# Side-chain swaps in a minibinder against a putative amidase

The target is a putative amidase domain-containing protein from Negativicutes.

Target sequence: MDLSFYDDFKNNVKKDEFYLSHGFNSQPQTVTFDRQKAVWYAHHYWSQINTHFPYLRDNDCTNFVSQCWNYAGIPVSEGWFCDKTASSHAWTLAGNFADYMVSRGYCRIAYSSTEANLGDVIQFYNDSDGWHHSAIITAKDENGNLKYSAHSDPHCDRDLSEVYPGQGEQIRFLCPYNAY

Starting binder: QPLLSDEELRELAEFAKEEFGPERPDMPISAEELRSFSPEQLRAAIAVYLKYFPESSVIRRLFRKVFGGQ

Co-folded model of the target and the binder:
Amino acid sequence: MDLSFYDDFKNNVKKDEFYLSHGFNSQPQTVTFDRQKAVWYAHHYWSQINTHFPYLRDNDCTNFVSQCWNYAGIPVSEGWFCDKTASSHAWTLAGNFADYMVSRGYCRIAYSSTEANLGDVIQFYNDSDGWHHSAIITAKDENGNLKYSAHSDPHCDRDLSEVYPGQGEQIRFLCPYNAY
Amino acid sequence: QPLLSDEELRELAEFAKEEFGPERPDMPISAEELRSFSPEQLRAAIAVYLKYFPESSVIRRLFRKVFGGQ
């Protein structure tokens, strides 16, 4: 079997590069995304626990942004859920979250901060851990500078410039379709 | 100019149902939902499937069709 196409794909494309720059018109999915609800949730819960959801010490950052996006309108499913007894990988792991949201048609991936808006998820990558941290964009100043909020490394409206590019990790943004 | 035929969309949906299923329900999706995807959404979804199932002959063929082939 000739695997050269797959090898070329892996060698010539960063892990999520295919998600980049694919602008989408309105998607046929009827799910809508309320950006203000995502931001409100993040501002309310960045430093406290919503007791409806378990605290997942090792997976807290993605659990938090999943709660934000669920509050914003993304429905739970058999593939994306969390309750007191179980959770799906897509709810709790940064890479699986992105894969789920993209494959379900809920979001696209962008790599430029100029494409990011309130309620978008930001993720951080290093070579050791892959995509390992999730946070949510909760403010944007008049010059377009982004601020994010996070639970596992707790911050509210932290300037993205404090960590990027200075800490050397790659970033990406998960940008919901059908958002208002 | 759909990237995949109705039969190919059904094949992809059946693959997702069988391979993700109730035990791994991360990505099950119907052919009807897939039909509503834009070309870019469909390419992105299939790239994710290839990441999880790099040895699947179904996914390799569909990937090749939507990215590399006419």
């Amino acid at each position: 079997m000739d695997l050269s196409f797959y090898d070329d794909f892996k060698n010539n494309v960063k892990k999520d590069e295919f998600y980049l720059s694919h602008g989408f018109n309105s998607q046929p999915q009827t799910v809508t995304f309320d950006r203000q609800k995502a931001v409100w949730y993040a501002h309310h819960y960045w430093s406290q626990i919503n007791t409806h959801f378990p605290y997942l010490r090792d997976n807290d950052c993605t659990n938090f942004v999943s709660q934000c996006w669920n509050y914003a309108g993304i429905p739970v499913s058999e593939g994306w859920f969390c309750d007191k007894t179980a959770s799906s990988h897509a709810w709790t792991l940064a890479g699986n979250f992105a894969d789920y949201m993209v494959s379900r048609g809920y979001c696209r991936i962008a790599y430029s901060s100029t494409e990011a808006n309130l309620g978008d998820v930001i993720q951080f990558y290093n070579d050791s851990d892959g995509w390992h941290h999730s946070a949510i964009i909760t403010a944007k100043d008049e010059n377009g500078n982004l601020k994010y909020s996070a639970h596992s490394d707790p911050h509210c409206d932290r300037d993205l410039s404090e960590v990027y590019p200075g800490q050397g990790e790659q970033i990406r943004f998960l940008c919901p379709y059908n958002a208002y | 100019q759909p990237l995949l035929s109705d039969e190919e969309l059904r094949e992809l949906a059946e693959f997702a149902k069988e391979e993700f299923g109730p035990e791994r329900p991360d990505m099950p999706i119907s052919a009807e939902e897939l039909r509503s995807f834009s070309p870019e959404q469909l390419r992105a979804a299939i790239a994710v499937y290839l990441k999880y199932f790099p040895e699947s002959s179904v996914i390799r063929r569909l990937f090749r069709k939507v990215f590399g082939g006419q």

Nothing here is measured: all structures and binding effects are computational predictions.

## Round 1: P28V/I29P

In a binder loop, P28 grazes target R104, and I29 brushes target S103 and R104. How would P28V/I29P change engagement with the target?

Prediction: It weakens engagement sharply, leaving no reliable pose. Moving the proline may distort the loop, though neither swap is tested alone here.

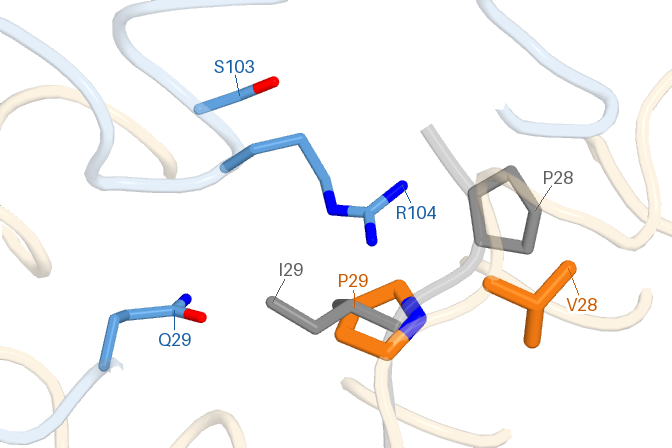
P28V/I29P overlaid on the earlier pose, with old side chains gray, new ones orange and target Q29, S103 and R104 blue. Here and below, any dashes link polar atoms that lie close in one sampled model; the text follows the consensus of the predictions, so the two can differ.

## Round 2: M27L/I29P/S38T

Binder M27 lightly touches target Y100, I29 brushes target S103 and R104, and S38 has no lasting contact. Would M27L/I29P/S38T make a stronger or weaker candidate?

Prediction: Much weaker, it seems, with no convincing placement. I29P recurs, making it a suspect.

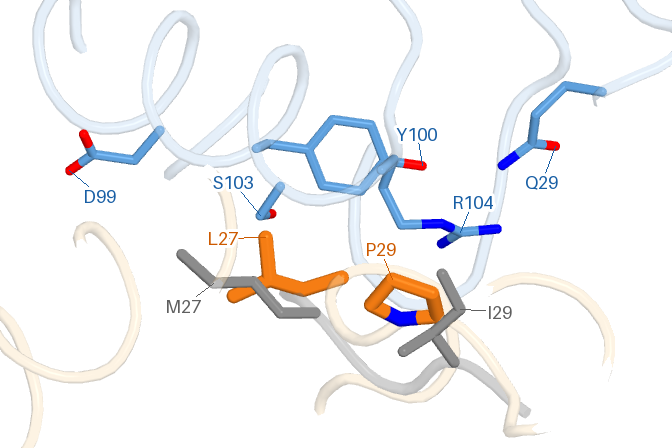
M27L/I29P overlaid on the earlier pose, near target D99, Y100, S103 and R104.

## Round 3: F15V/P28V/I29P

Binder F15, in the first helix, makes no steady target contact, while P28 and I29 skim target R104. How would you characterise the effect of F15V/P28V/I29P?

Prediction: Very unfavourable, with no dependable pose. The loop pair already fares badly, so we learn little about F15V.

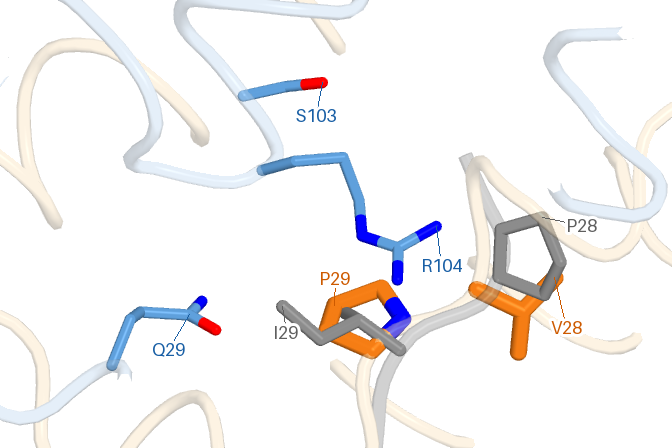
P28V/I29P overlaid on the earlier pose, near target Q29, S103 and R104.

## Round 4: A16V

Binder A16, also in the first helix, has no regular contact with the target. What would A16V do to engagement?

Prediction: It weakens engagement greatly, and the pose becomes uncertain. Target contacts do not explain this; branched valine may suit the helix less well than alanine.

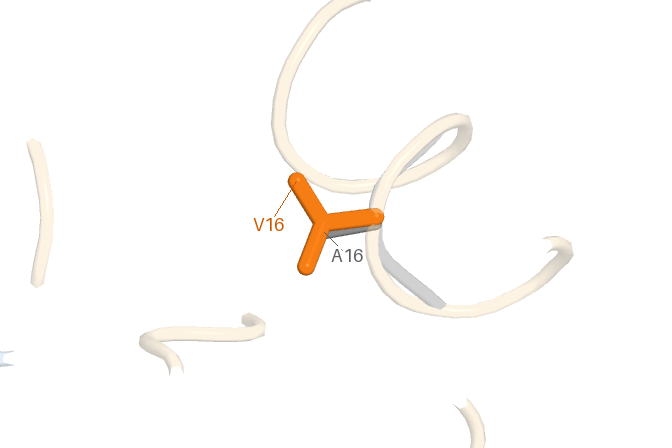
A16V overlaid on the earlier pose, with no target residue close enough to draw.

## Round 5: D26S

Binder loop residue D26 lightly touches target G79, H89, A90, N96 and Y100. Is the D26S variant a stronger or weaker candidate?

Prediction: Stronger, it seems, and it becomes the running best. S26 only brushes target G79 and Y100, but the pose shifts. The backbones of binder P22 and P28 gain hydrogen bonds to target H89 and R104 respectively, and binder I29 packs against R104. The benefit probably comes from this resettling of the loop.

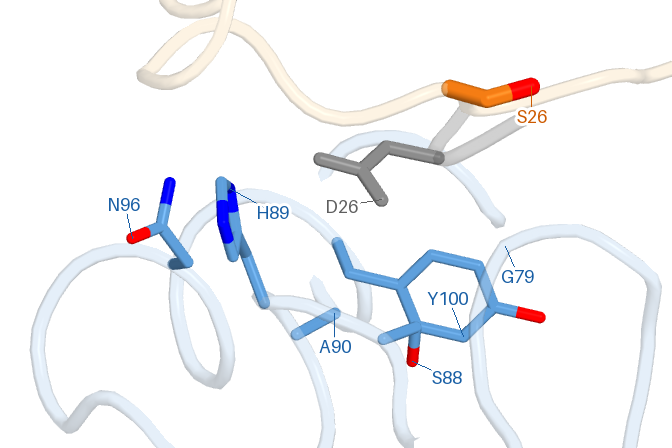
D26S near target G79, H89, A90, N96 and Y100.

## Round 6: K51D

Binder K51, in the third helix, forms a salt bridge with target D99. How would you describe the effect of K51D?

Prediction: Strongly unfavourable, with no credible pose. Reversing the charge likely turns attraction to D99 into repulsion.

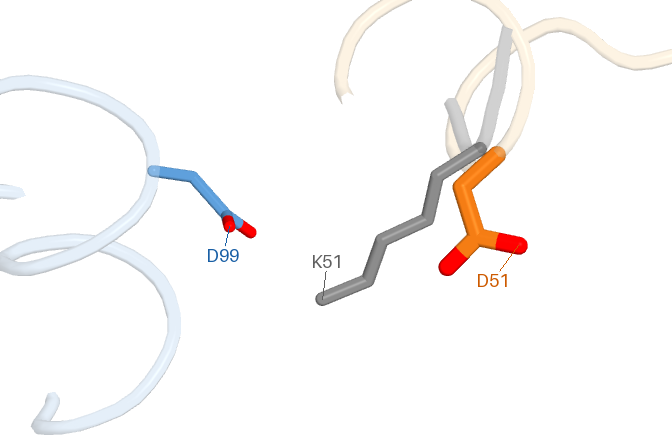
K51D overlaid on the earlier pose, near target D99.

## Round 7: F37R

Binder loop residue F37 rests against target S103, R104 and G105. How would F37R alter engagement?

Prediction: It weakens engagement severely, and no clear pose emerges. Arginine removes a flat, nonpolar packing surface and may be repelled by target R104.

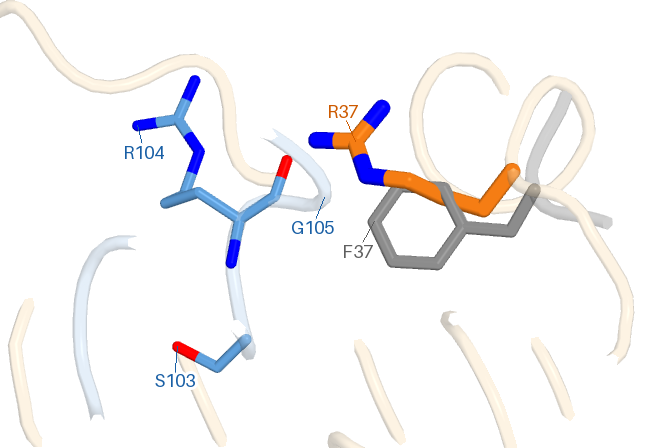
F37R overlaid on the earlier pose, near target S103, R104 and G105.

## Round 8: E33Q/Y49L

Binder E33 packs against target P28 and forms a salt bridge with target R104; binder Y49 grazes target S103. Would E33Q/Y49L be a stronger or weaker candidate?

Prediction: Far weaker, it seems, lacking a trustworthy pose. Neutral glutamine cannot keep the salt bridge, but losing the tyrosine ring could also matter.

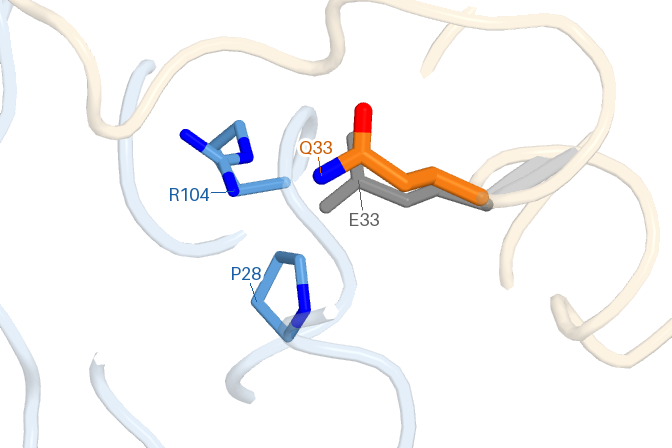
E33Q overlaid on the earlier pose, near target P28 and R104.

## Round 9: P22N/Y49S

The backbone of binder P22 hydrogen-bonds to target H89, and binder Y49 brushes target S103. What is the effect of P22N/Y49S?

Prediction: Binding suffers badly, and the placement is unreliable. Both variants replacing Y49 fare poorly, hinting that its ring supports the fold, but neither isolates it.

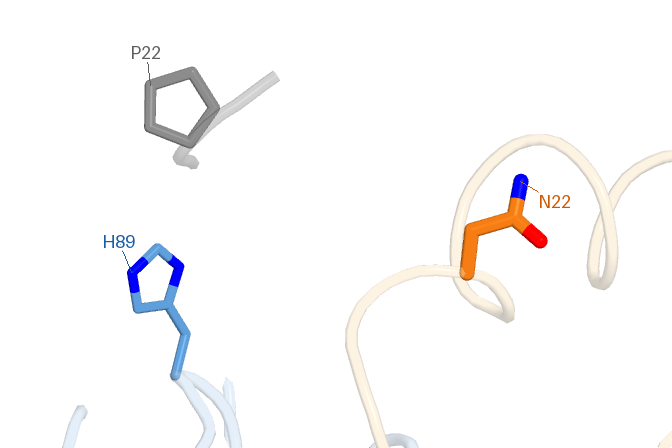
P22N overlaid on the earlier pose, near target H89.

## Round 10: S26D/P28V/A44G

Binder S26 grazes target G79 and Y100, the binder P28 backbone hydrogen-bonds to target R104, and binder A44 skims target V102. How would S26D/P28V/A44G change engagement?

Prediction: It strengthens engagement, giving a new running best. In a shifted pose, D26 packs against target G79 and Y100 and adds a backbone hydrogen bond to R104. V28 keeps its backbone bond, and G44 still skims V102. Binder E40 and Q41 gain packing on target Y177 and G105 respectively.

Binder P22 and Y52 lose hydrogen bonds to target H89 and N96, and binder M27 leaves target Y100. No single swap earns the credit, but the return of aspartate suggests that what suits position 26 depends on its surroundings.

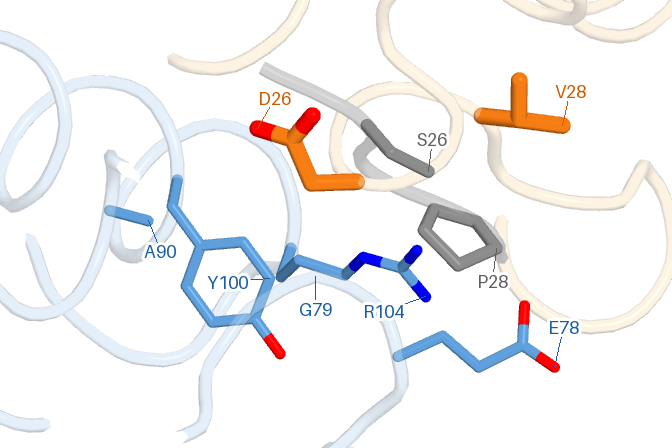
S26D/P28V near target E78, G79, A90, Y100 and R104.

## Round 11: G44A/A45G

In the binder's third helix, G44 lightly touches target V102 and A45 sits against target S103. Would G44A/A45G give a stronger or weaker candidate?

Prediction: Much weaker, it seems, with no settled pose. Earlier designs accommodate alanine at 44, so losing the A45 methyl group is the likelier cause, though unproven.

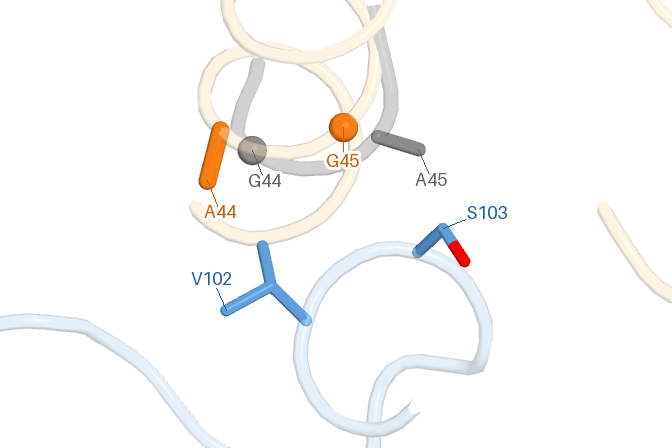
G44A/A45G overlaid on the earlier pose, near target V102 and S103.

## Round 12: E33Q/E40F/Q41N

Binder E33 now only brushes target S26 and R104, while binder E40 packs against target R108 and Y177. Binder Q41 lies against target G105 and Y177, hydrogen-bonding to the G105 backbone. How would you characterise E33Q/E40F/Q41N?

Prediction: Highly unfavourable, with no convincing pose. Two negative charges vanish near target arginines, and the shorter asparagine may not reach G105; any of these could contribute.

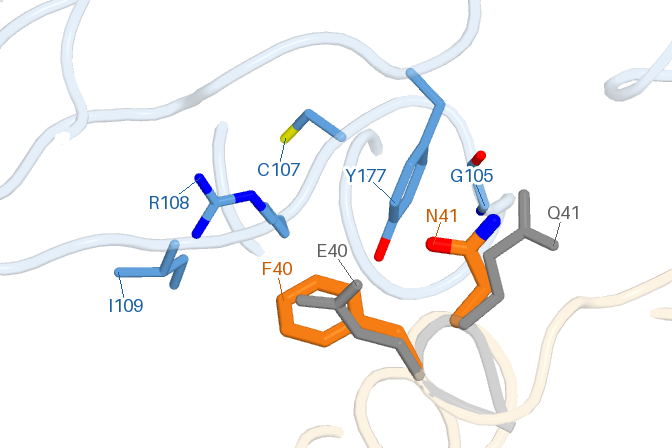
E40F/Q41N overlaid on the earlier pose, near target G105, R108 and Y177.

## Round 13: I29P

Binder I29 packs against target R104. How would I29P alone affect engagement?

Prediction: It weakens engagement greatly. The pose shifts, P29 merely grazes target S103, and binder V28 loses its backbone bond to R104. Proline probably bends the loop out of register, which would also fit rounds 1 to 3.

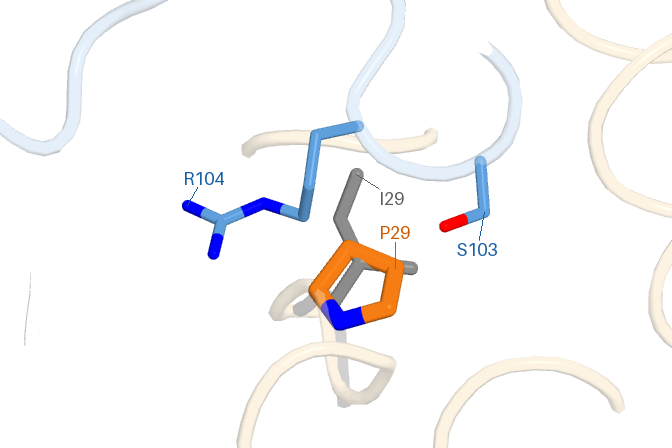
I29P near target S103 and R104.

## Round 14: Q41K

Binder Q41 hydrogen-bonds to the target G105 backbone and packs against G105 and Y177. Is Q41K a stronger or weaker candidate?

Prediction: Far weaker, it seems. The pose moves, and K41 keeps both packing contacts but loses the hydrogen bond. Glutamine's amide and reach appear to matter, consistent with the asparagine variant in round 12.

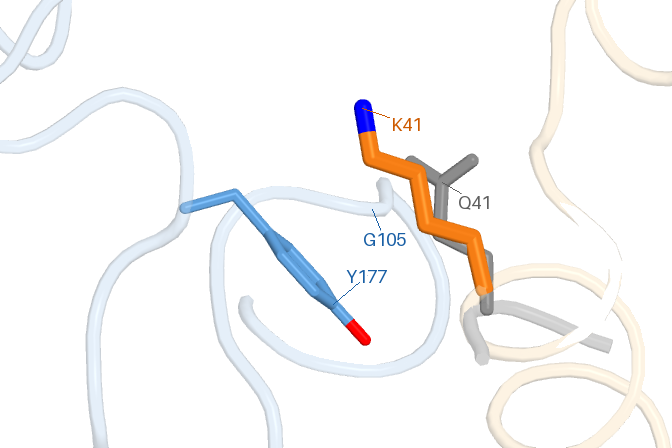
Q41K near target G105 and Y177.

## Round 15: P22L/M27L

Binder P22 now has no steady target contact, and binder M27 packs against target D99. How would you describe the effect of P22L/M27L?

Prediction: Favourable: binding improves, and both swaps join the running best. L22 makes no lasting contact, L27 still meets D99, and the shifted pose lets binder I29 pack against target S103. These contacts explain little; the pair may seat the loop better.

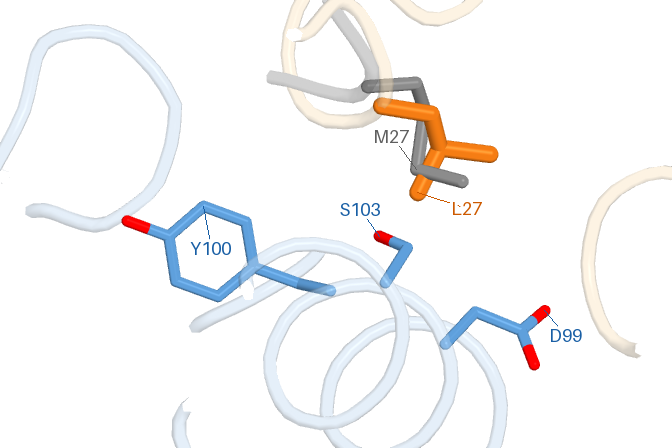
M27L near target D99, Y100 and S103.

## What this target wants

The best design overall comes from round 15. It differs from the start by P22L/M27L/P28V/A44G and is predicted to bind far better, with a confidently modelled interface.

Final binder: QPLLSDEELRELAEFAKEEFGLERPDLVISAEELRSFSPEQLRGAIAVYLKYFPESSVIRRLFRKVFGGQ

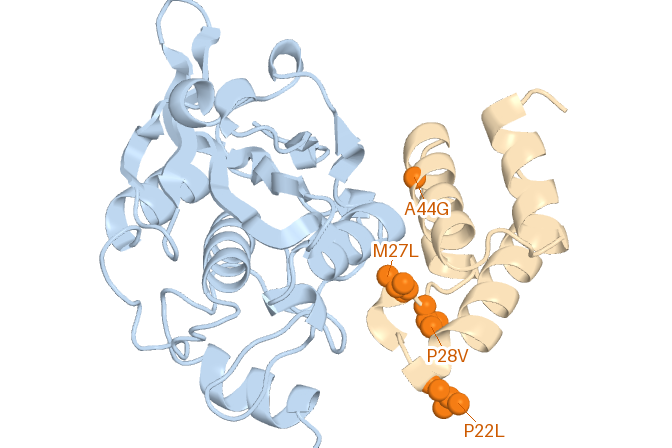
The final complex, with the target pale blue, the binder pale orange and side chains changed from the start as orange spheres.

The predictions favor a binder that covers the target's helical stretch from N96 to R104 and reaches G105 and Y177. Target D99 is met by a positive charge at binder K51 and a hydrogen-bonding ring at Y52. Target R104 takes a salt bridge from binder E33 and a backbone hydrogen bond from V28.

Around target S103, the models favor nonpolar packing from aromatic F37, small A45 and branched I29 and V48 on the binder. Binder Q41 supplies an amide for the target G105 backbone, with E40 alongside target R108 and Y177. In the binder loop, D26 rests on target G79 and Y100, and L27 on D99.

The single swaps predicted to harm binding show what to avoid in the binder: proline at 29, arginine at 37, lysine at 41, aspartate at 51 and valine at 16, even though that position has no steady target contact. Replacing E33, E40, A45 or Y49 also looks risky, but that evidence comes only from combined swaps.